Tuning a nanobody against a peptidase

The surface this nanobody covers is made of two helices and the short loop that joins them, with a mix of oily and charged side chains. It belongs to a peptidase, and the sequence here may be just one domain of that protein. Nothing here is measured: all structures and effects on binding are predicted.

The target sequence: MGLKKSSAELKRDLKSVASNLERTAGEISKLAERIDGVDVVAVLHLMNRLYKDSDKLHAYADEIKSGRIVRAKAE

The starting nanobody: QLQLVESGGGLVQAGGSMRLSCAASGSISRYLMGWHRQAPGKQRELVAAILGDSTGYDDSVKGRFTISRDNTKNTVYLQMNSLKVEDTAVYYCARYDIYGGGMETYWGQGTQVTVSS

Predicted complex (target, then binder):
Amino acid sequence: MGLKKSSAELKRDLKSVASNLERTAGEISKLAERIDGVDVVAVLHLMNRLYKDSDKLHAYADEIKSGRIVRAKAE
Amino acid sequence: QLQLVESGGGLVQAGGSMRLSCAASGSISRYLMGWHRQAPGKQRELVAAILGDSTGYDDSVKGRFTISRDNTKNTVYLQMNSLKVEDTAVYYCARYDIYGGGMETYWGQGTQVTVSS
């Protein structure tokens, strides 16, 4: 796949942010394991929100990879 | 492949009690586990969840429902007391697997709970 440099950079950035959201959700789960009396329903709601946003970013990255989204060159 | 099998549902009078069980074909000891329910015409909603010794409940069931587990039997329970007609729903057990690339949820088949007035 011959992505333009600006589109490849955007795809990489979106995947990086998605990965950070996923890592954060995992860290929240690990912290919740160590904290007595944490509200586990609230923890699940927070984690679900992070994973849903990550899924959106991965979908946008896939559209860039397929050419359906293209970033115009800067300058 | 992990399988979750709910049991213990049925018909109960308002004010009564019922205990649901969720038997897992694999370990639950380090996993976030939960119960959801879906009433006719409504979206599936999280009711209760457990992780280690910590629990959480939806406000509509606090004080009436208790989630618990037995790690040696790979089983999660939902004790439901002071049941109301609005608790009528299909109840689903869930295990949430958290990976570096996301979260995967495993669902049971559901068990019907019907509360009559």

Residues are numbered sequentially along each chain, without an antibody numbering scheme. At the start, the binder's CDR2 sits by the target's loop: A49 and L51 rest on target V40, S54 hydrogen-bonds to the backbone of target I35, and T55 pairs backbone to backbone with V40. Framework L46 covers target V41 and L44, while L32 in CDR1 and Y96, I98 and M103 in CDR3 spread over target L44, M47 and Y51. Each step makes one or more substitutions in the template, the best design so far, and is compared with it.

Does M103→Y reduce the binder's affinity for the target? Yes, predicted affinity decreases. This CDR3 methionine lies against target Y51, whereas the tyrosine variant cannot be placed reliably. A flexible chain may fit against that ring more easily than a second rigid ring does. The starting design remains the template.

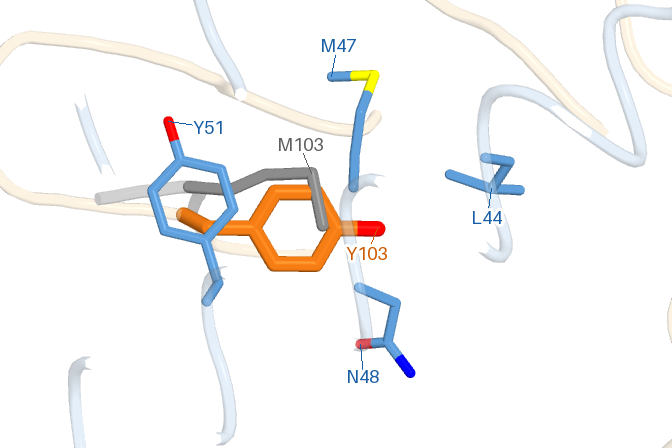
M103→Y, with the old side chain in gray, the new one in orange and target L44, M47, N48 and Y51 in blue. These views use one predicted model apiece and draw its polar contacts as dashes; the text follows the consensus of the predictions, so the two can differ.

Judge the I98→V variant: does binding to the target drop? No, it is predicted to climb sharply. Isoleucine in this CDR3 position rests on target M47, and valine, one carbon smaller, meets both M47 and S29. Elsewhere, binder S54 gains a hydrogen bond to the backbone of target G37 and contact with V38, and the backbone of binder G102 bonds to target Y51. The smaller residue may let the whole nanobody settle closer. V98 joins the template.

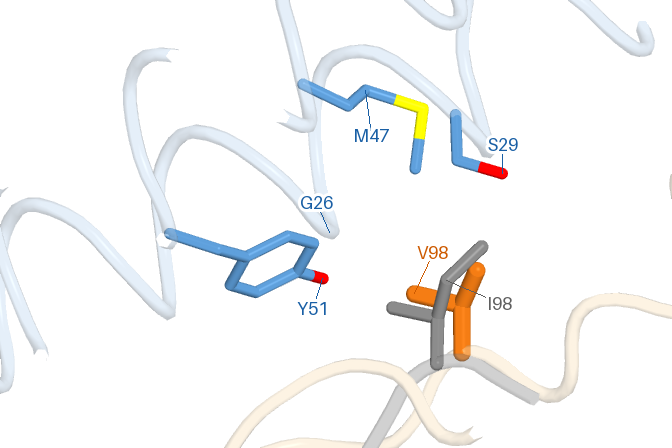
I98→V beside target G26, S29, M47 and Y51.

What happens to affinity when Y96→V is introduced into the binder? Computed affinity falls steeply. The tyrosine reaches from CDR3 to target L44, and with valine there is no dependable model of the complex. Valine is hydrophobic but probably too short to span the gap, so Y96 stays.

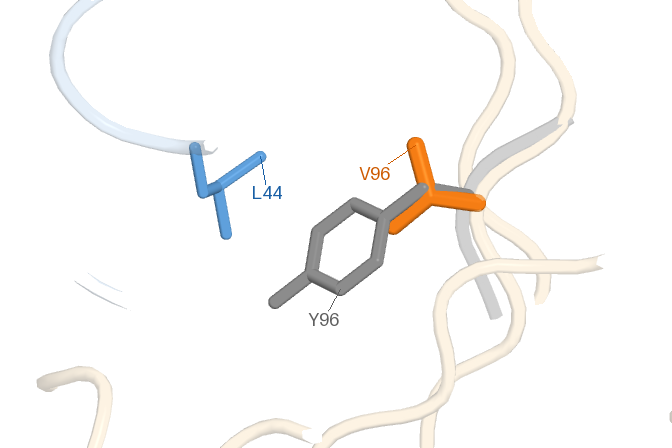
Y96→V opposite target L44.

Does Y96→W/G102→W leave binding intact? No, it impairs modelled binding. Tryptophan at 96 still leans on target L44, but the one at 102 only grazes target Y51, where glycine made a backbone hydrogen bond. Either large ring could be responsible, since the two enter CDR3 together, and neither is kept.

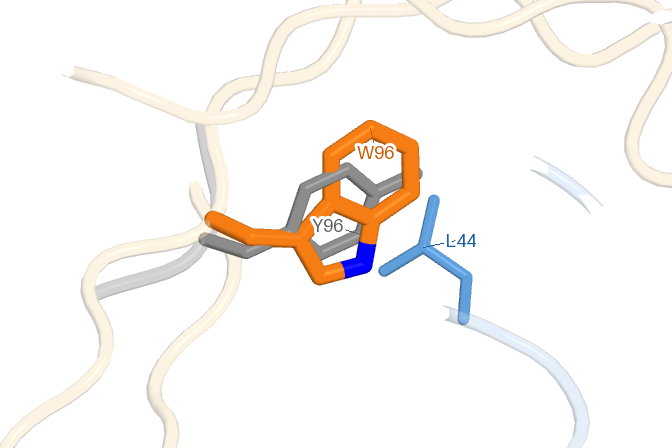
Y96→W next to target L44.

Does Y96→F make the binder–target association less stable? Yes, it is expected to become less stable. Phenylalanine lacks only the tyrosine's hydroxyl and keeps the contact with target L44, while binder L32 shifts from target M47 to V40. The polar tip may suit this spot, although the contacts show no partner for it. The template keeps tyrosine.

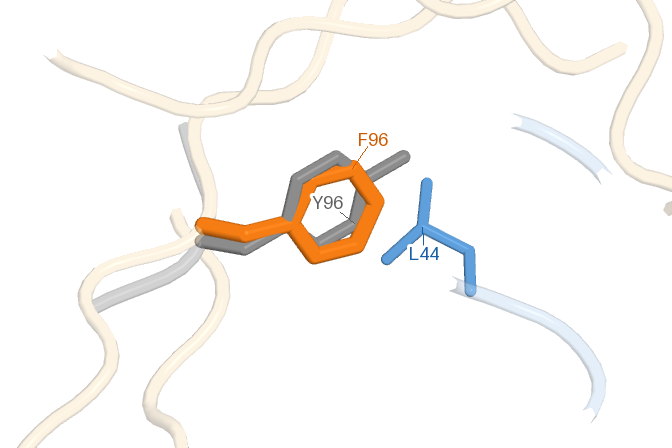
Y96→F against target L44.

Does I50→F/G102→W improve binding, or is it a liability? It's a predicted liability. Position 50 in CDR2 only skims target V40 with either side chain. In CDR3, tryptophan trades the glycine's backbone bond to target Y51 for glancing contact with E22 and Y51. The added bulk buys no real packing, though the cost cannot be assigned to one substitution. Both are dropped.

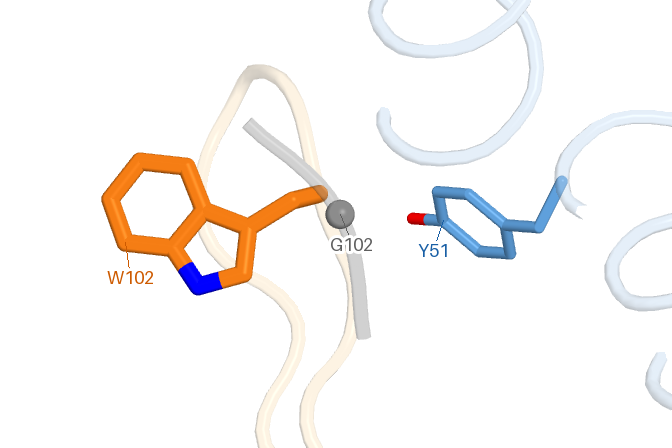
G102→W near target Y51.

Does G100→V reduce the binder's affinity for the target? No, computed affinity seems steady. This CDR3 glycine just brushes target E22, and valine finds no lasting partner. The position appears to lie at the fringe of the interface, where an oily group has little to bury. The template is unchanged.

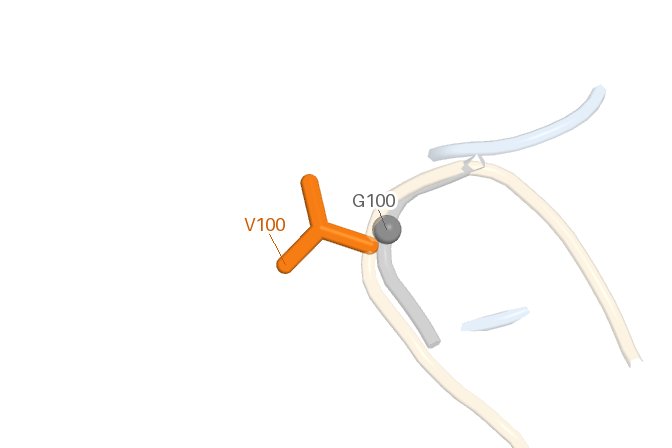
G100→V, with no target residue near enough to be drawn.

Judge the S54→A variant: does binding drop? Yes, predicted binding drops a long way. In the template, this CDR2 serine hydrogen-bonds to the backbone of target I35 and G37 and nestles against V38. Alanine removes the hydroxyl, and the variant has no clear bound position. Loops often leave backbone groups free for hydrogen bonding, which likely explains the value of a small polar side chain here. Serine stays.

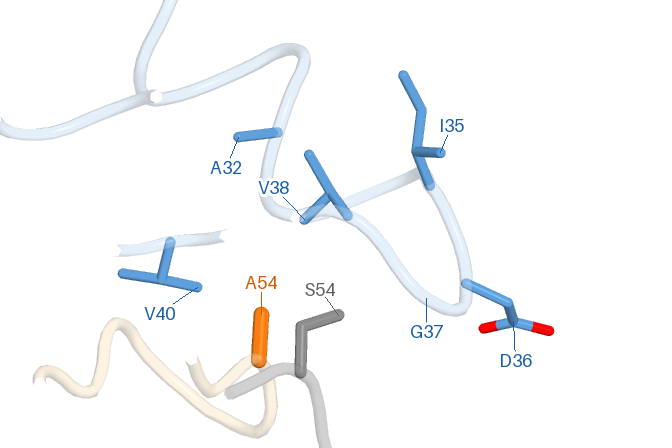
S54→A at the target loop from I35 to V38, with target A32 and V40.

What happens to affinity when L32→I is introduced? Predicted affinity rises. The CDR1 leucine touches target L44 and M47, while isoleucine keeps only L44. Binder L46 also loses contact with target H45, but binder S54 gains a hydrogen bond to the backbone of target V38. Moving the side chain's branch nearer the backbone may adjust the fit in favor of CDR2. I32 is carried forward alongside V98.

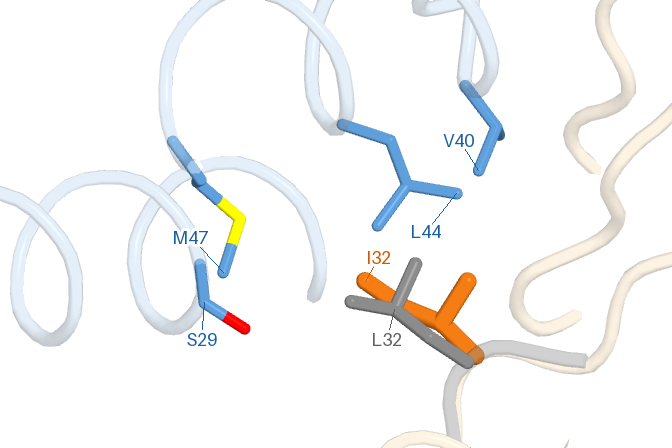
L32→I among target S29, V40, L44 and M47.

Does S54→F leave binding intact? No, it is expected to impair binding severely. The binder's serine tucks against target G37 and V38 and bonds to their backbone, and the phenylalanine variant yields no trustworthy arrangement. Its ring cannot replace those hydrogen bonds and is probably too big for the space. The template stands.

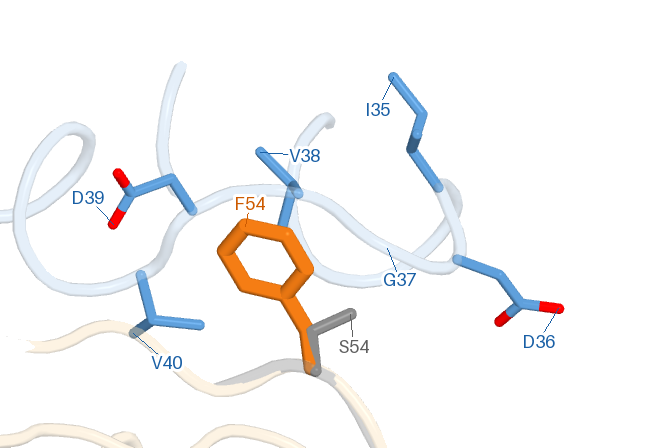
S54→F laid onto the template's pose, beside target I35 through V40.

Does Y96→G make the association less stable? Yes, the modelled association becomes far less stable. Glycine removes the entire side chain that lay on target L44, and the binder's placement becomes uncertain. As with valine, lost reach is a plausible cause, perhaps worsened by a floppier CDR3. Y96 is retained.

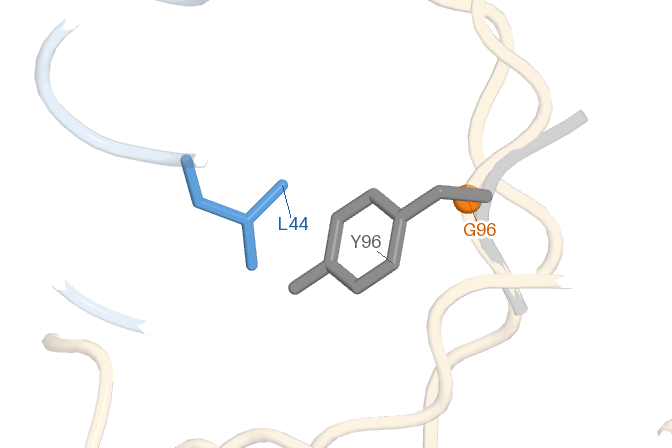
Y96→G laid onto the template's pose, near target L44.

Does L51→I/V98→I improve binding, or is it a liability? The prediction makes it a liability. In CDR2, isoleucine keeps the leucine's contacts with target A32, E33 and V40. At 98, isoleucine holds target M47 but loses S29. Binder I32 picks up M47, while binder S54 loses its bonds to target G37 and V38 and its packing on V38. This largely mirrors the earlier I98→V step and casts suspicion on position 98, though I51 may contribute. Neither is adopted.

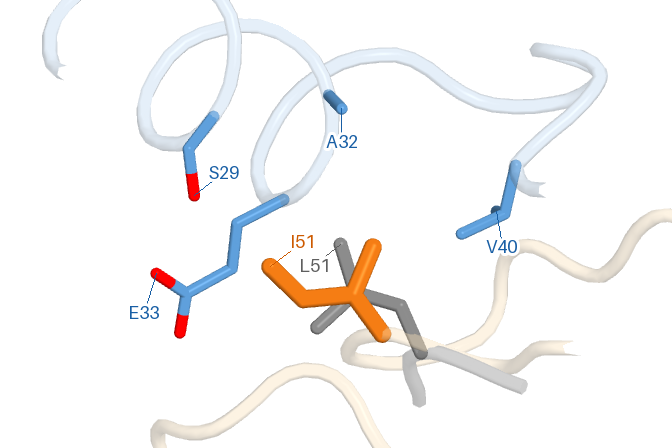
L51→I facing target S29, A32, E33 and V40.

Does G102→F reduce the binder's affinity? No, it looks steady in the prediction. In the present template, this CDR3 glycine makes only faint contact with target Y51, and phenylalanine does no more. There seems to be room for a ring but no reward for it, so the step is not carried forward.

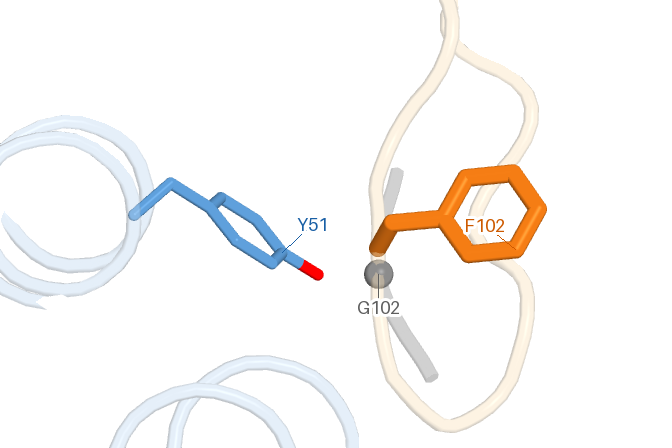
G102→F beside target Y51.

Judge the G102→R/E104→Y variant: does binding drop? No, computed binding climbs. Where glycine hardly met target Y51, arginine lies along Y51 and E22 and forms salt bridges with target E22 and D55. A long chain with a positive tip is a natural match for a ring flanked by acids. Position 104 has no persistent target contact before or after, and binder V98 lets go of target M47. The contacts point to arginine, but removing the glutamate's negative charge could also help, and the step does not separate the two. Both enter the template.

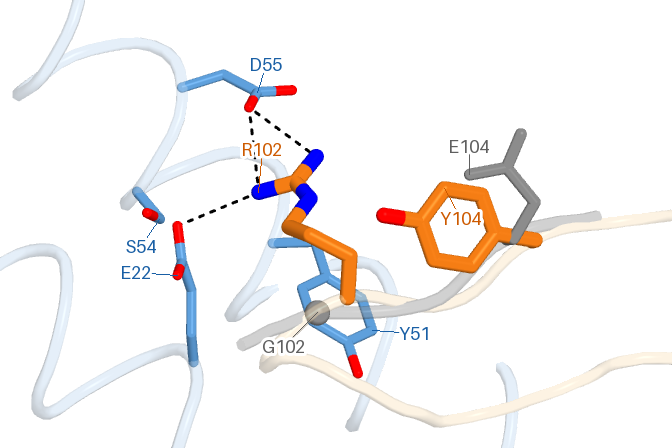
G102→R/E104→Y with the target's E22, Y51, S54 and D55.

What happens to affinity when T55→M is introduced? Modelled affinity holds steady. This CDR2 residue hydrogen-bonds through its own backbone to the backbone of target V40, and methionine preserves the bond. An interaction between main chains can presumably tolerate this change of side chain. The template keeps threonine.

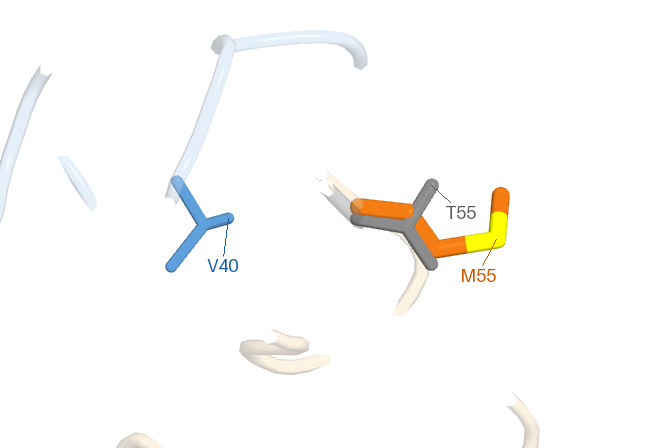
T55→M alongside target V40.

Does S54→L leave binding intact? No, predicted binding suffers badly. The binder's serine now bonds to the backbone of target I35, G37 and V38, and leucine retains only packing on V38. The effects spread: binder L51 comes off target A32, and binder R102 no longer lies against target E22 and Y51, although binder L46 gains target H45. The larger, nonpolar group may lever the nanobody out of position. It is not kept.

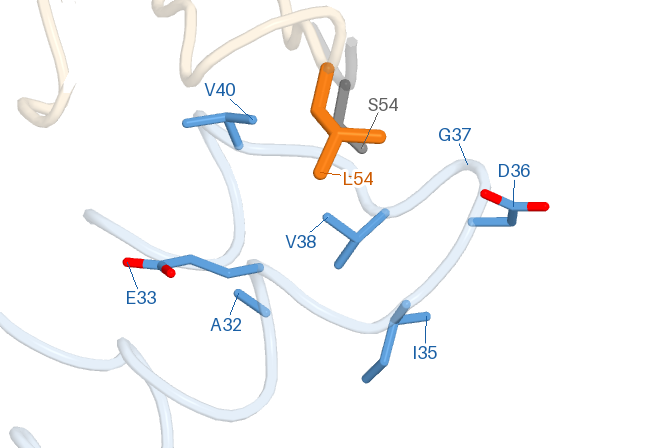
S54→L by the target loop from I35 to V38, with target A32, E33 and V40.

Does G56→K make the association less stable? Yes, it is computed to be much less stable. This CDR2 glycine sits lightly against target D39, V40 and V41. Lysine might look like a partner for the aspartate, yet the variant cannot be docked with any certainty. Glycine may be valuable because it takes up so little room, or because it allows an unusual backbone shape, and it stays.

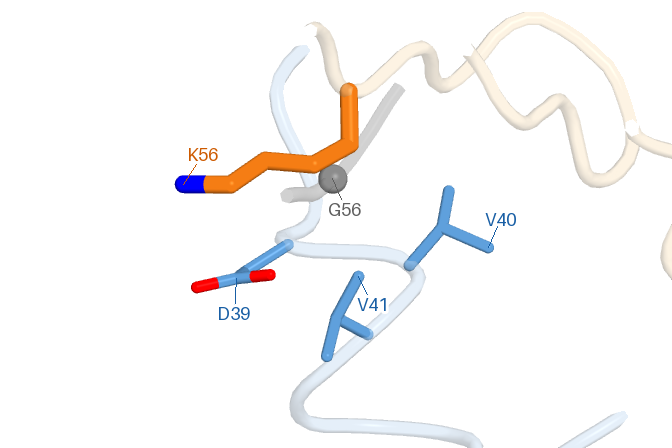
G56→K opposite target D39, V40 and V41.

Does Y96→K improve binding, or is it a liability? Neither; it's predicted to be neutral. Lysine rests on target L44 as tyrosine does, while binder S54 loses its packing against target G37. Both side chains offer a long nonpolar stretch ending in a polar group, which may be why lysine is tolerated where valine, glycine and phenylalanine are not. With no gain, the template keeps Y96.

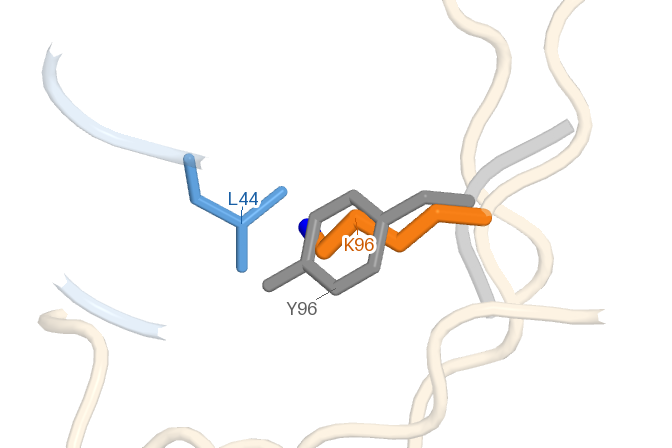
Y96→K beside target L44.

Does S54→T/G101→Q reduce the binder's affinity? Yes, expected affinity decreases. Threonine presses on target G37, V38 and V40 but makes none of the serine's hydrogen bonds to the loop. In CDR3, glycine only skirted target E22 and Y51, while glutamine meets E22 and R23 and bonds through its backbone to Y51. Binder L46 also gains target H45. Threonine's extra methyl may turn its hydroxyl away and outweigh those additions, though neither substitution is tested alone. The template is unchanged.

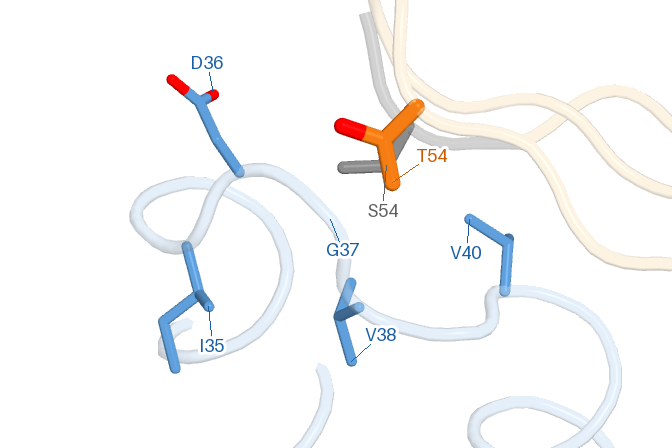
S54→T next to target I35, D36, G37, V38 and V40.

The best design of the series carries L32→I/I98→V/G102→R/E104→Y. It is predicted to bind far better than the starting nanobody, and its interface is modelled with confidence.

Its sequence: QLQLVESGGGLVQAGGSMRLSCAASGSISRYIMGWHRQAPGKQRELVAAILGDSTGYDDSVKGRFTISRDNTKNTVYLQMNSLKVEDTAVYYCARYDVYGGRMYTYWGQGTQVTVSS

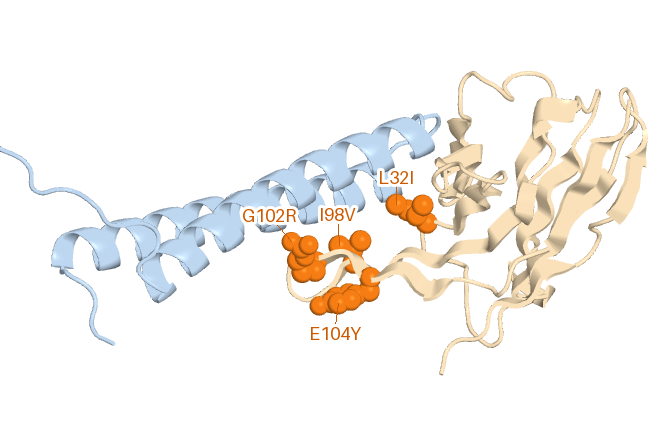
The whole final complex, with the target in pale blue, the binder in pale orange and the side chains that differ from the start as orange spheres.

At the target's loop, the predictions favor a compact CDR2 that hydrogen-bonds to the backbone. That means serine at binder position 54 and glycine at 56, with more latitude at 55, which bonds through its main chain. Around target V40 and L44, the favored design presents a hydrophobic surface of I32, L46, A49, L51 and M103, with isoleucine preferred to leucine at 32 and valine to isoleucine at nearby 98. Binder position 96 appears to need a long side chain with a polar end, such as tyrosine or lysine. Toward target E22, Y51 and D55, the predictions favor arginine at 102, tested only together with tyrosine at 104.

They argue against removing the hydroxyl or adding bulk at binder position 54, crowding 56, putting a small residue at 96 and replacing M103 with tyrosine. Extra hydrophobic bulk at 100 or 102 brings no predicted benefit. This target seems to want a close fit at its loop, well-sized nonpolar side chains along its helices and a positive charge beside its acidic patch.